Antibody design against a bacterial SCP-2 sterol transfer family protein

The binder covers a largely helical surface of a bacterial SCP-2 sterol transfer family protein, where nonpolar side chains lie beside loops carrying polar and charged groups. It is an antibody Fv. Nothing here has been made or assayed, so structures and binding outcomes alike are computed.

Target sequence: MSLQSFTEQVAKIASTATGLKGSVKFSFNEGVVFIDPTQQPYAVSNDNKDADCTISLSLDDAMKLLSGELNPVTAFMFGKLKVSGDTGIAMKIAQIIGK

Starting binder: VH: EVQLQQSGAELVRPGASVKLSCTASGFRILLFIIHWVKQRPEQGLEWIGRISALVDTTRYAPKFQDKATITADTSSNTAYLQLSSLTSEDTAVYYCTRTEPFGLVPFQYWGQGTTLTVSS VL: DIQMTQTTSSLSASLGDRVTISCRASQDIYNSLNWYQQKPDGTVKLLIYYASFLQSGVPSRFSGSGSGTDYSLTISNLEQEDIATYFCQQDFNALYTFGGGTKVEIK

Structure prediction before any mutation:
Amino acid sequence: MSLQSFTEQVAKIASTATGLKGSVKFSFNEGVVFIDPTQQPYAVSNDNKDADCTISLSLDDAMKLLSGELNPVTAFMFGKLKVSGDTGIAMKIAQIIGK
Amino acid sequence: EVQLQQSGAELVRPGASVKLSCTASGFRILLFIIHWVKQRPEQGLEWIGRISALVDTTRYAPKFQDKATITADTSSNTAYLQLSSLTSEDTAVYYCTRTEPFGLVPFQYWGQGTTLTVSS
Amino acid sequence: DIQMTQTTSSLSASLGDRVTISCRASQDIYNSLNWYQQKPDGTVKLLIYYASFLQSGVPSRFSGSGSGTDYSLTISNLEQEDIATYFCQQDFNALYTFGGGTKVEIK
């Protein structure tokens, strides 16, 4: 699974998202996906900027989260996913997809 | 405003196939994961499987692997459950529901259910 | 596969009672346990997720507890509207196995 593919899927979700209280960065070996909530629709890029919340995982696991194959809490508990910065932002990501 | 509207009751004969529908309003099924759940009379709930149109994947509970086929049509915002080789064990109410990518909140919104009766 | 067991299929209680419903998993599910209420008309409502998180709009008399393989749903002060069947469900492995349900009736 490619970084470009994941970026495109995140951008679809971000196009209708609201309510995110700070920036989020998904960090992979292949690069990053950065989400800037100060614009509407949220800006999504591969620029490696400092974020309020950084989520580190494999691209494969990120795609499993998108498909519902991997439970986010299970991923965190078993070390597949690491969160740094404001963890409250990570918990709210799924809630902002709602519309 | 989030709603899942399911197709009407079905009466079918053993051995036939049926295709049930679940049409979303207030959200795009492309961006969510749609699940199907079975409930036989006076019995509990059974998860059948899910579809993610976003990443084009399906997953089924083992007992439904050879019984159920889940599809989605993003242009009509509708998910489908097809059941094959129907028997009396398939007589049940079938619900659709959704989850969110990256979501912690499981089945918050449910369709109204579709009653399927398999009788000779 | 993860099996979920609710050994009590029905119970009767009086208005105002504290009611506890149990659920057991066949393996550790690391608090990946949800509770649902199904009213007699078939309507299903999420009450609790991740063992103890109260869903928005659910009365505070509902609470969830437990860990490992053993989980509970508690209604601290039973009300008429709580007549329903309650289901636990695991989502640890994303296969969403439900318990058999516990029906709550008013004496």
């Amino acid at each position: 699974m490619s970084l470009q593919s994941f970026t495109e899927q995140v951008a679809k979700i971000a196009s209708t998202a609201t309510g995110l209280k700070g920036s989020v960065k998904f960090s992979f070996n292949e690069g990053v996906v950065f989400i800037d909530p100060t614009q509407q629709p949220y800006a999504v890029s591969n620029d490696n900027k400092d974020a309020d919340c950084t989520i580190s995982l494999s691209l494969d696991d990120a795609m499993k989260l998108l498909s519902g194959e991997l439970n986010p809490v299970t991923a965190f508990m078993f070390g597949k996913l690491k969160v740094s910065g404001d963890t409250g932002i990570a918990m709210k990501i799924a809630q902002i997809i709602g519309k | 405003e989030v709603q899942l509207q399911q197709s009407g009751a079905e009466l079918v004969r053993p051995g036939a196939s049926v295709k049930l529908s679940c049409t979303a309003s207030g959200f795009r099924i492309l961006l969510f994961i749609i699940h199907w759940v079975k409930q036989r009379p006076e019995q509990g709930l059974e998860w059948i499987g899910r579809i993610s149109a976003l990443v084009d994947t399906t997953r089924y509970a083992p007992k439904f692997q050879d019984k159920a086929t889940i599809t989605a049509d993003t242009s009509s915002n509708t998910a489908y459950l097809q059941l094959s080789s129907l028997t009396s064990e398939d007589t049940a109410v079938y619900y659709c529901t959704r989850t969110e990518p990256f979501g912690l909140v499981p089945f918050q919104y449910w369709g109204q259910g579709t009653t399927l009766t398999v009788s000779s | 596969d993860i099996q979920m067991t609710q050994t009590t299929s029905s119970l009767s209680a009086s208005l105002g009672d504290r009611v506890t419903i149990s659920c057991r998993a066949s393996q550790d599910i690391y608090n990946s346990l949800n509770w649902y209420q199904q009213k007699p008309d078939g309507t299903v409502k999420l009450l609790i997720y991740y063992a103890s998180f109260l869903q928005s709009g659910v009365p505070s008399r509902f609470s969830g507890s437990g860990s490992g393989t053993d989980y509970s749903l508690t209604i601290s002060n039973l009300e008429q509207e709580d007549i329903a069947t309650y289901f636990c469900q695991q989502d640890f492995n994303a296969l969403y196995t439900f318990g058999g349900g516990t029906k709550v009736e008013i004496k």

The prefixes H: and L: mark the binder's heavy and light chains, and unprefixed residues belong to the target. Numbering runs sequentially along each chain. Every candidate is built on, and compared with, the parent sequence, meaning the best design so far.

1. The first candidate is H:Leu30Phe/L:Phe92Leu. H:Leu30 grazes Lys12, while L:Phe92 in CDR-L3 rests on Thr74 and Phe78 and hydrogen-bonds to Thr74 through its backbone. Predicted affinity turns out much lower. H:Phe30 packs against Lys12, and L:Leu92 keeps both neighbors but loses the hydrogen bond. Giving up an aromatic partner for Phe78 may hurt, though either mutation could be responsible.

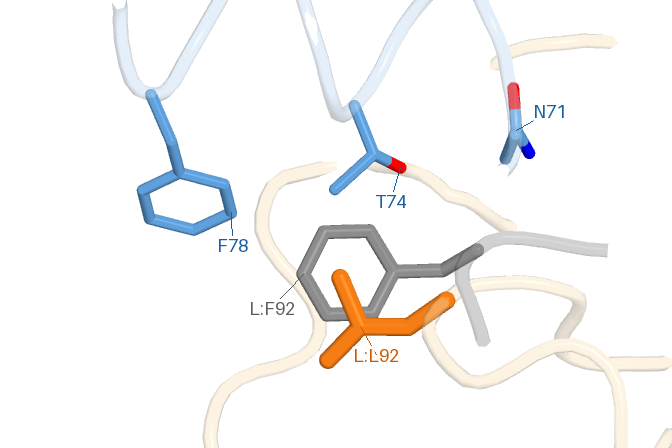
L:Phe92Leu beside Asn71, Thr74 and Phe78, with the old side chain gray, the new one orange and target residues blue. Each close-up shows one of several predicted models, with close polar atoms joined by dashes; the text goes by what most predictions agree on, which may be fewer bonds.

2. H:Leu31Phe enlarges a CDR-H1 residue lying against helical Lys12 and Ile13. The variant behaves as a weaker binder in the model. The ring finds no additional partners, while H:Pro101 loses Ile13, L:Tyr30 loses Met77 and L:Phe92 loses its hydrogen bond. In this parent, the extra bulk seems to unsettle other contacts.

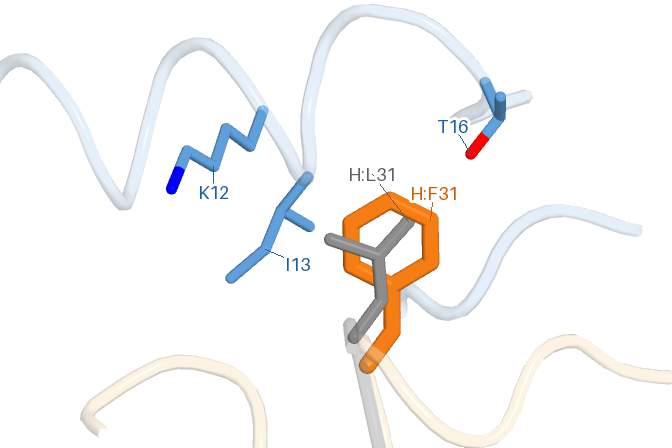
H:Leu31Phe with Lys12, Ile13 and Thr16.

3. L:Tyr30Asn replaces the CDR-L1 ring that covers Met77 and Phe78. The computed verdict is that it destabilizes binding. Asparagine only brushes these residues, and is probably too short and polar to cover such a greasy patch.

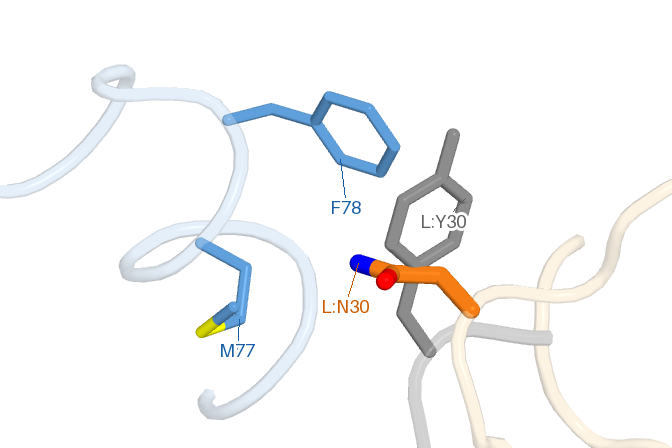
L:Tyr30Asn with Met77 and Phe78.

4. In H:Leu104Trp/L:Ser32Tyr, the CDR-H3 leucine starts against Pro72, Val73 and Met91, and the CDR-L1 serine just reaches Asn71 and Thr74. If tested, this candidate is expected to fall far behind the parent. No reliable bound arrangement emerges. Two large rings aimed at one stretch of target may overcrowd it, but their effects cannot be separated.

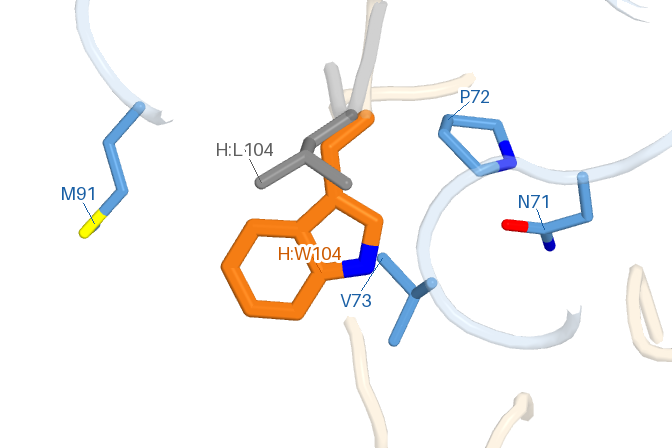
H:Leu104Trp with Asn71, Pro72, Val73 and Met91.

5. H:Leu31His returns to the leucine on Lys12 and Ile13. Modelled affinity drops sharply. Histidine keeps Ile13, leaves Lys12 and reaches Lys99, hydrogen-bonding to its backbone. That bond apparently cannot compensate for putting a polar ring on a nonpolar surface.

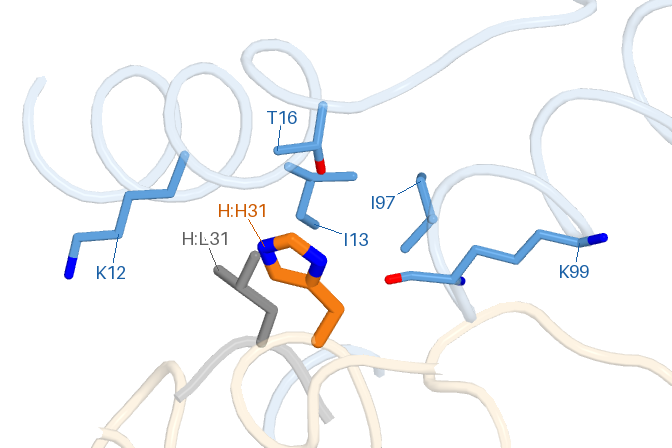
H:Leu31His with Lys12, Ile13, Ile97 and Lys99.

6. L:Tyr30Asn/L:Asp91Ser changes the tyrosine over Met77 and Phe78 together with an aspartate that bonds to Asn71 through both backbone and side chain. The predicted result is a compromised binder. L:Asn30 again makes only glancing contact, and L:Ser91 retains just the backbone bond. Since L:Tyr30Asn is unfavorable alone, the serine's share is unclear.

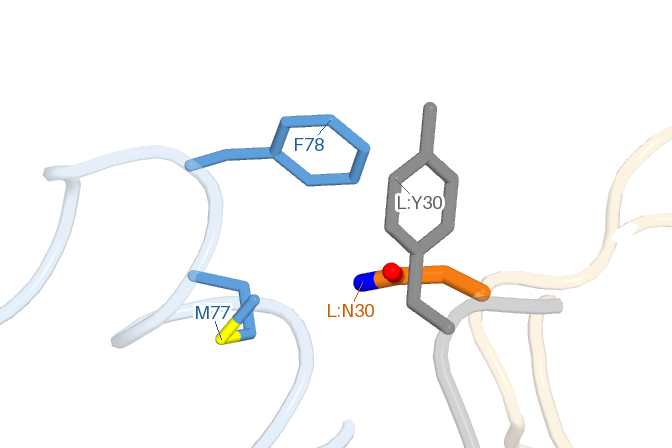
L:Tyr30Asn with Met77 and Phe78.

7. H:Arg50Met removes a CDR-H2 charge that forms a salt bridge with the loop residue Glu69. The change is predicted to destabilize binding. Methionine merely skims Ser67, H:Ser52 loses its packing there, and L:Asp91 and L:Phe92 lose backbone hydrogen bonds. Arginine's polar tip may help seat both chains.

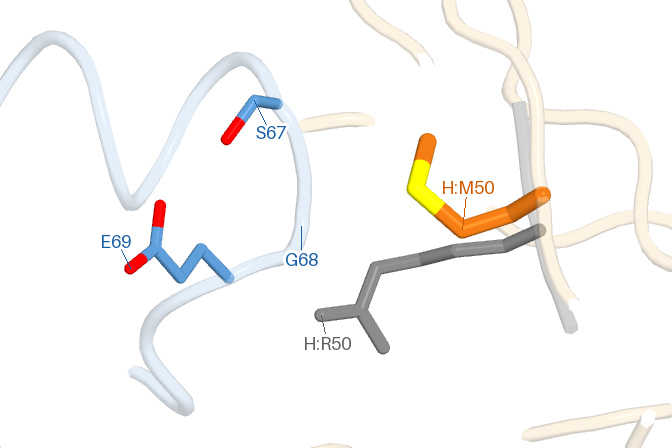
H:Arg50Met with Ser67, Gly68 and Glu69.

8. H:Pro101Ile/L:Ser32Met alters a CDR-H3 proline touching Ile13 and Leu66, and the serine at the edge of Asn71 and Thr74. By the prediction, it should come out ahead of the parent. H:Ile101 sits on Leu66 and Ile97, L:Met32 lies against Asn71 and Val73, and H:Ser52 gains a hydrogen bond to the Leu66 backbone. Better nonpolar coverage plausibly outweighs H:Phe102 withdrawing from Phe6 and Phe26, although neither mutation can be credited alone. Both enter the parent sequence.

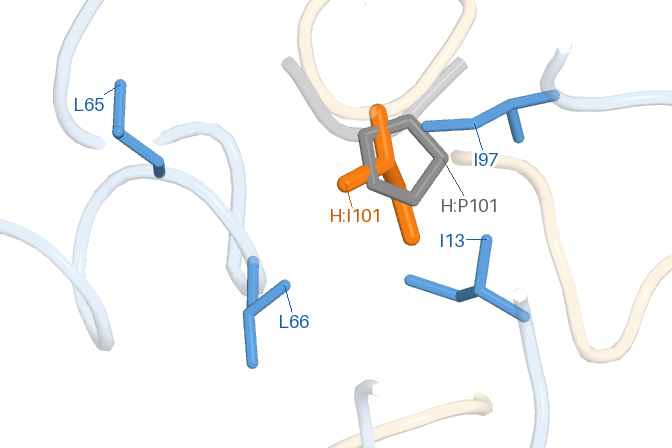
H:Pro101Ile with Ile13, Leu65, Leu66 and Ile97.

9. H:Gly103Asp adds a side chain where CDR-H3 passes close to Pro72 and Ala94. Computed affinity turns out far lower. Aspartate scarcely reaches Ile96, while H:Phe32 loses Gly98 and H:Phe102 loses Ile97. A charge is probably unwelcome in these nonpolar surroundings, and the loop may also need glycine's flexibility.

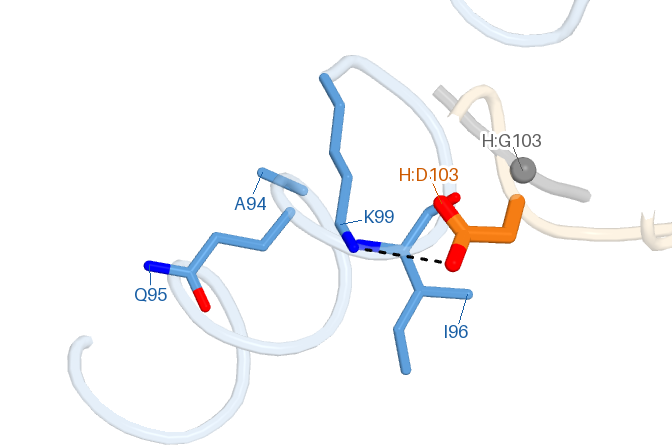
H:Gly103Asp with Ala94, Gln95, Ile96 and Lys99.

10. H:Glu100Asp/L:Met32Asn shortens a glutamate lightly touching Ala94, Gln95 and Ile97, and replaces the methionine on Asn71 and Val73. The model gives a severely weakened binder. H:Asp100 contacts Gly98, and L:Asn32 hydrogen-bonds to Asn71 but leaves Val73. Uncovering that valine is a plausible cost, though the shorter acid may contribute.

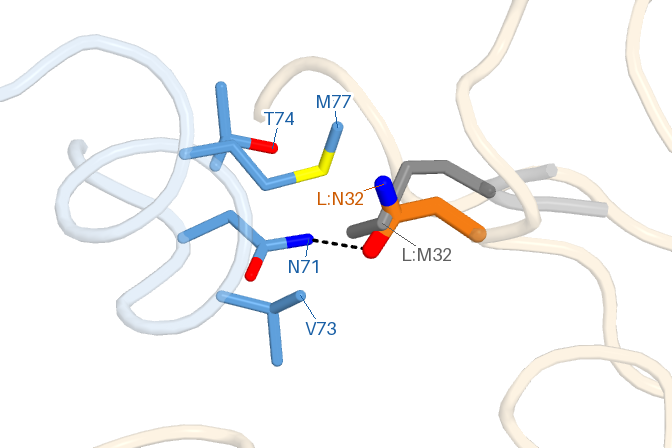
L:Met32Asn with Asn71, Val73, Thr74 and Met77.

11. H:Arg50Asn replaces an arginine that, in this parent, bonds to the Ser67 and Gly68 backbone, lies along Gly68 and Glu69, and pairs with the Glu69 charge. The predicted effect on binding is destabilizing. Asparagine holds no lasting target contact, and H:Arg59 and L:Ala94 lose interactions with Glu69. With methionine also unfavorable, the position seems to need reach and polarity together.

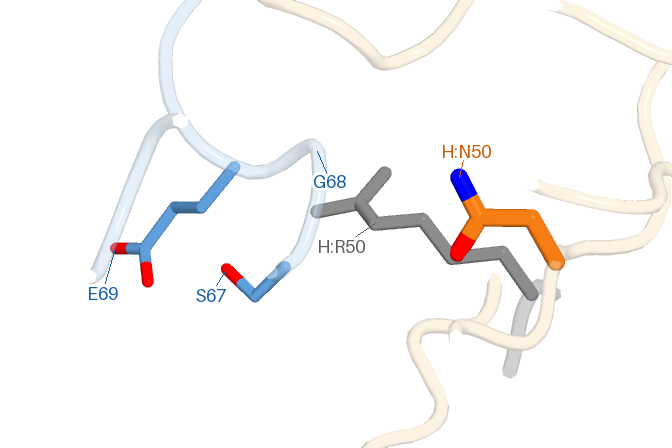
H:Arg50Asn with Ser67, Gly68 and Glu69.

12. H:Arg59Asn changes the other CDR-H2 arginine paired with Glu69. If tested, it is expected to finish about level with the parent, which is retained. Asparagine still touches Glu69, but the salt bridges from both heavy-chain positions disappear. Charge pairing therefore seems to add little, and H:Arg50 may matter more for its packing and backbone bonds.

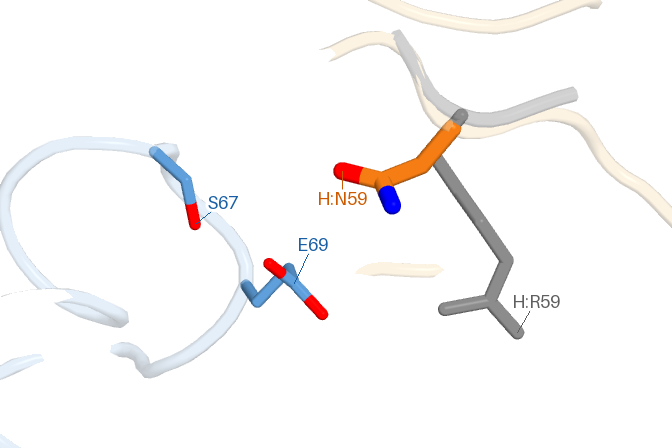
H:Arg59Asn with Ser67 and Glu69.

13. H:Arg50Tyr/H:Ser52Ile replaces both the arginine along the Ser67 to Glu69 stretch and the serine that touches Ser67 and bonds to the Leu66 backbone. Predicted affinity is much lower, and the binder finds no convincing placement. Lost hydrogen bonds and added bulk are both possible causes, but there are no dependable contacts to check.

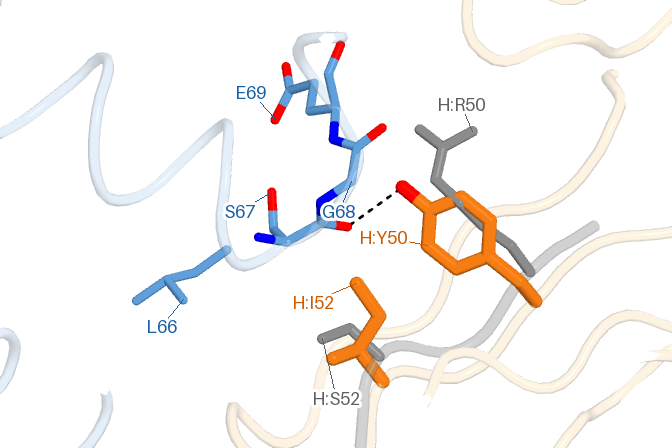
H:Arg50Tyr/H:Ser52Ile with Leu66, Ser67, Gly68 and Glu69.

14. H:Leu31Phe is tried on the current parent, where the leucine packs only against Ile13. The variant is modelled as an improved binder and becomes the parent sequence. The ring spans Lys12, Ile13, Ile97 and Gly98, and H:Glu100 settles against Ala94. The same mutation was unfavorable in candidate 2, so the intervening H:Pro101Ile/L:Ser32Met pair presumably lets the ring bridge helix and loop. A mutation's value can depend on its background.

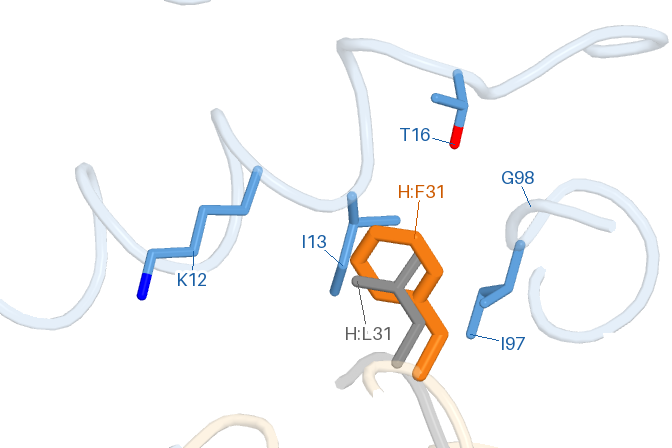
H:Leu31Phe with Lys12, Ile13, Ile97 and Gly98.

15. L:Met32Phe/L:Ala94Ser changes the methionine on Val73 and the CDR-L3 alanine against Glu69. The computed verdict is strongly destabilizing, with no trustworthy bound structure. Candidate 4 also put a ring at this CDR-L1 position, which suggests limited room, but each case includes a second mutation.

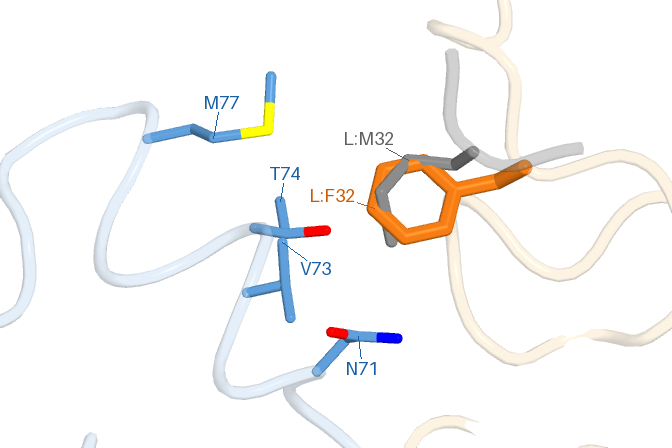
L:Met32Phe with Asn71, Val73, Thr74 and Met77.

16. H:Arg59Gln/H:Phe102Tyr alters an arginine paired with Glu69 and the CDR-H3 ring nestled among Leu65, Leu66 and Ile93. It is predicted to trail the parent by a wide margin. H:Gln59 still touches Glu69, though both salt bridges go, and H:Tyr102 trades Ile93 for Ala94 and Ile97. Because losing those bridges was tolerated in candidate 12, suspicion falls on the tyrosine hydroxyl in a nonpolar site, without proof.

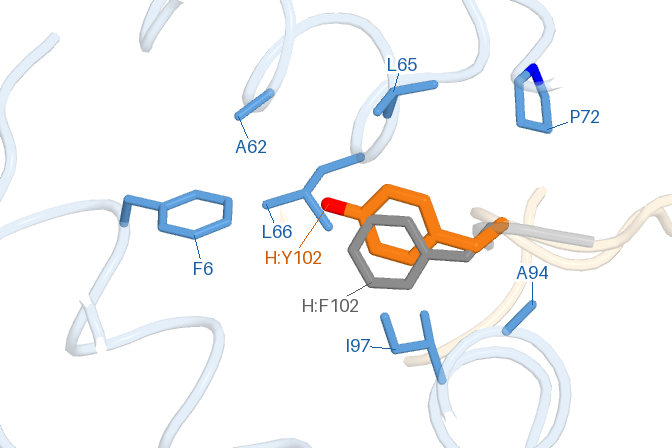
H:Phe102Tyr with Leu65, Leu66, Ala94 and Ile97.

17. H:Phe31Met/L:Tyr30Ile removes two rings, one spanning Lys12, Ile13, Ile97 and Gly98, the other covering Met77 and Phe78. Computed affinity falls steeply. H:Met31 keeps only Lys12 and Ile13, while L:Ile30 retains both partners. Losing the bridge to the loop is the more visible cost, although isoleucine may also cover its patch less fully.

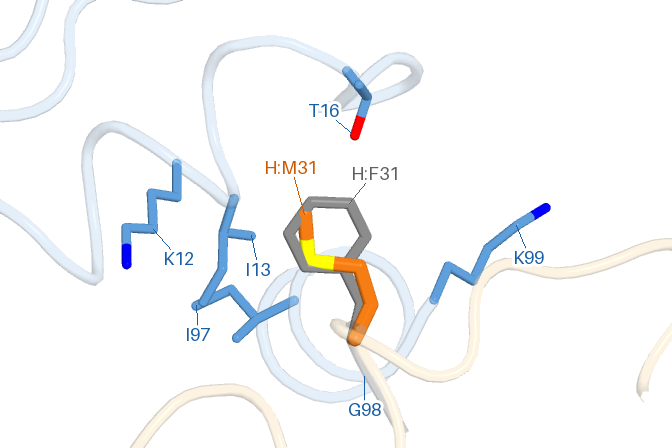
H:Phe31Met with Lys12, Ile13, Ile97 and Gly98.

18. H:Leu104Phe enlarges the leucine now resting on Pro72 and Met91. The prediction is a binder roughly equivalent to the parent, which stays. Phenylalanine keeps both contacts and adds Val73, so the site seems to accept a modest ring without rewarding it.

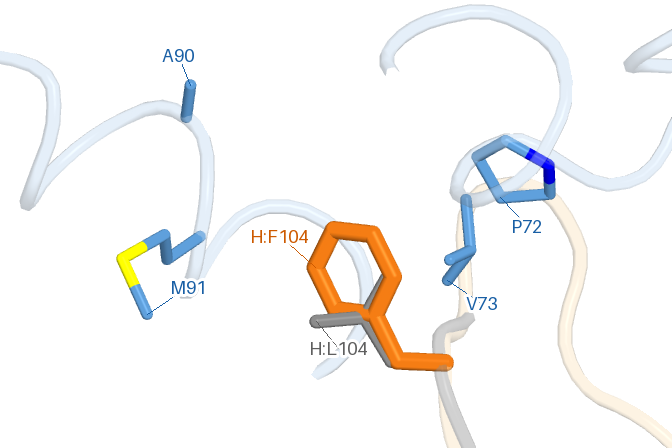
H:Leu104Phe with Pro72, Val73, Ala90 and Met91.

The best design overall is candidate 14, carrying H:Leu31Phe/H:Pro101Ile/L:Ser32Met. It is predicted to bind far better than the starting antibody, and its interface is modelled with confidence.

Final binder: VH: EVQLQQSGAELVRPGASVKLSCTASGFRILFFIIHWVKQRPEQGLEWIGRISALVDTTRYAPKFQDKATITADTSSNTAYLQLSSLTSEDTAVYYCTRTEIFGLVPFQYWGQGTTLTVSS VL: DIQMTQTTSSLSASLGDRVTISCRASQDIYNMLNWYQQKPDGTVKLLIYYASFLQSGVPSRFSGSGSGTDYSLTISNLEQEDIATYFCQQDFNALYTFGGGTKVEIK

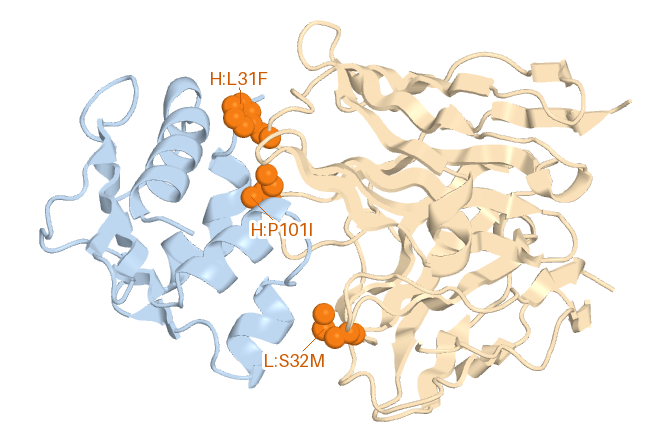
The whole final complex, with the target pale blue, the binder pale orange and side chains that differ from the start as orange spheres.

For this target, the predictions favor broad nonpolar coverage. In CDR-H3, H:Ile101 and H:Phe102 cover Leu65, Leu66, Ile93 and Ile97, while leucine or phenylalanine at H:104 serves Pro72 and Met91. Phenylalanine at H:31 links Ile13 to Ile97 and Gly98, but is favored only with H:Ile101 and L:Met32 present. On the light chain, the preferred arrangement has flexible L:Met32 on Val73 and the aromatic L:Tyr30 and L:Phe92 around Phe78. The stretch from Leu66 to Glu69 suits long, polar H:Arg50 and small H:Ser52, whereas the charge at H:59 appears dispensable.

The predictions argue against replacing H:Arg50, adding an acid at H:103, or placing histidine at H:31 or asparagine at L:30. Less certainly, because the evidence comes from paired mutations, they also disfavor rings or asparagine at L:32, tyrosine at H:102 and tryptophan at H:104.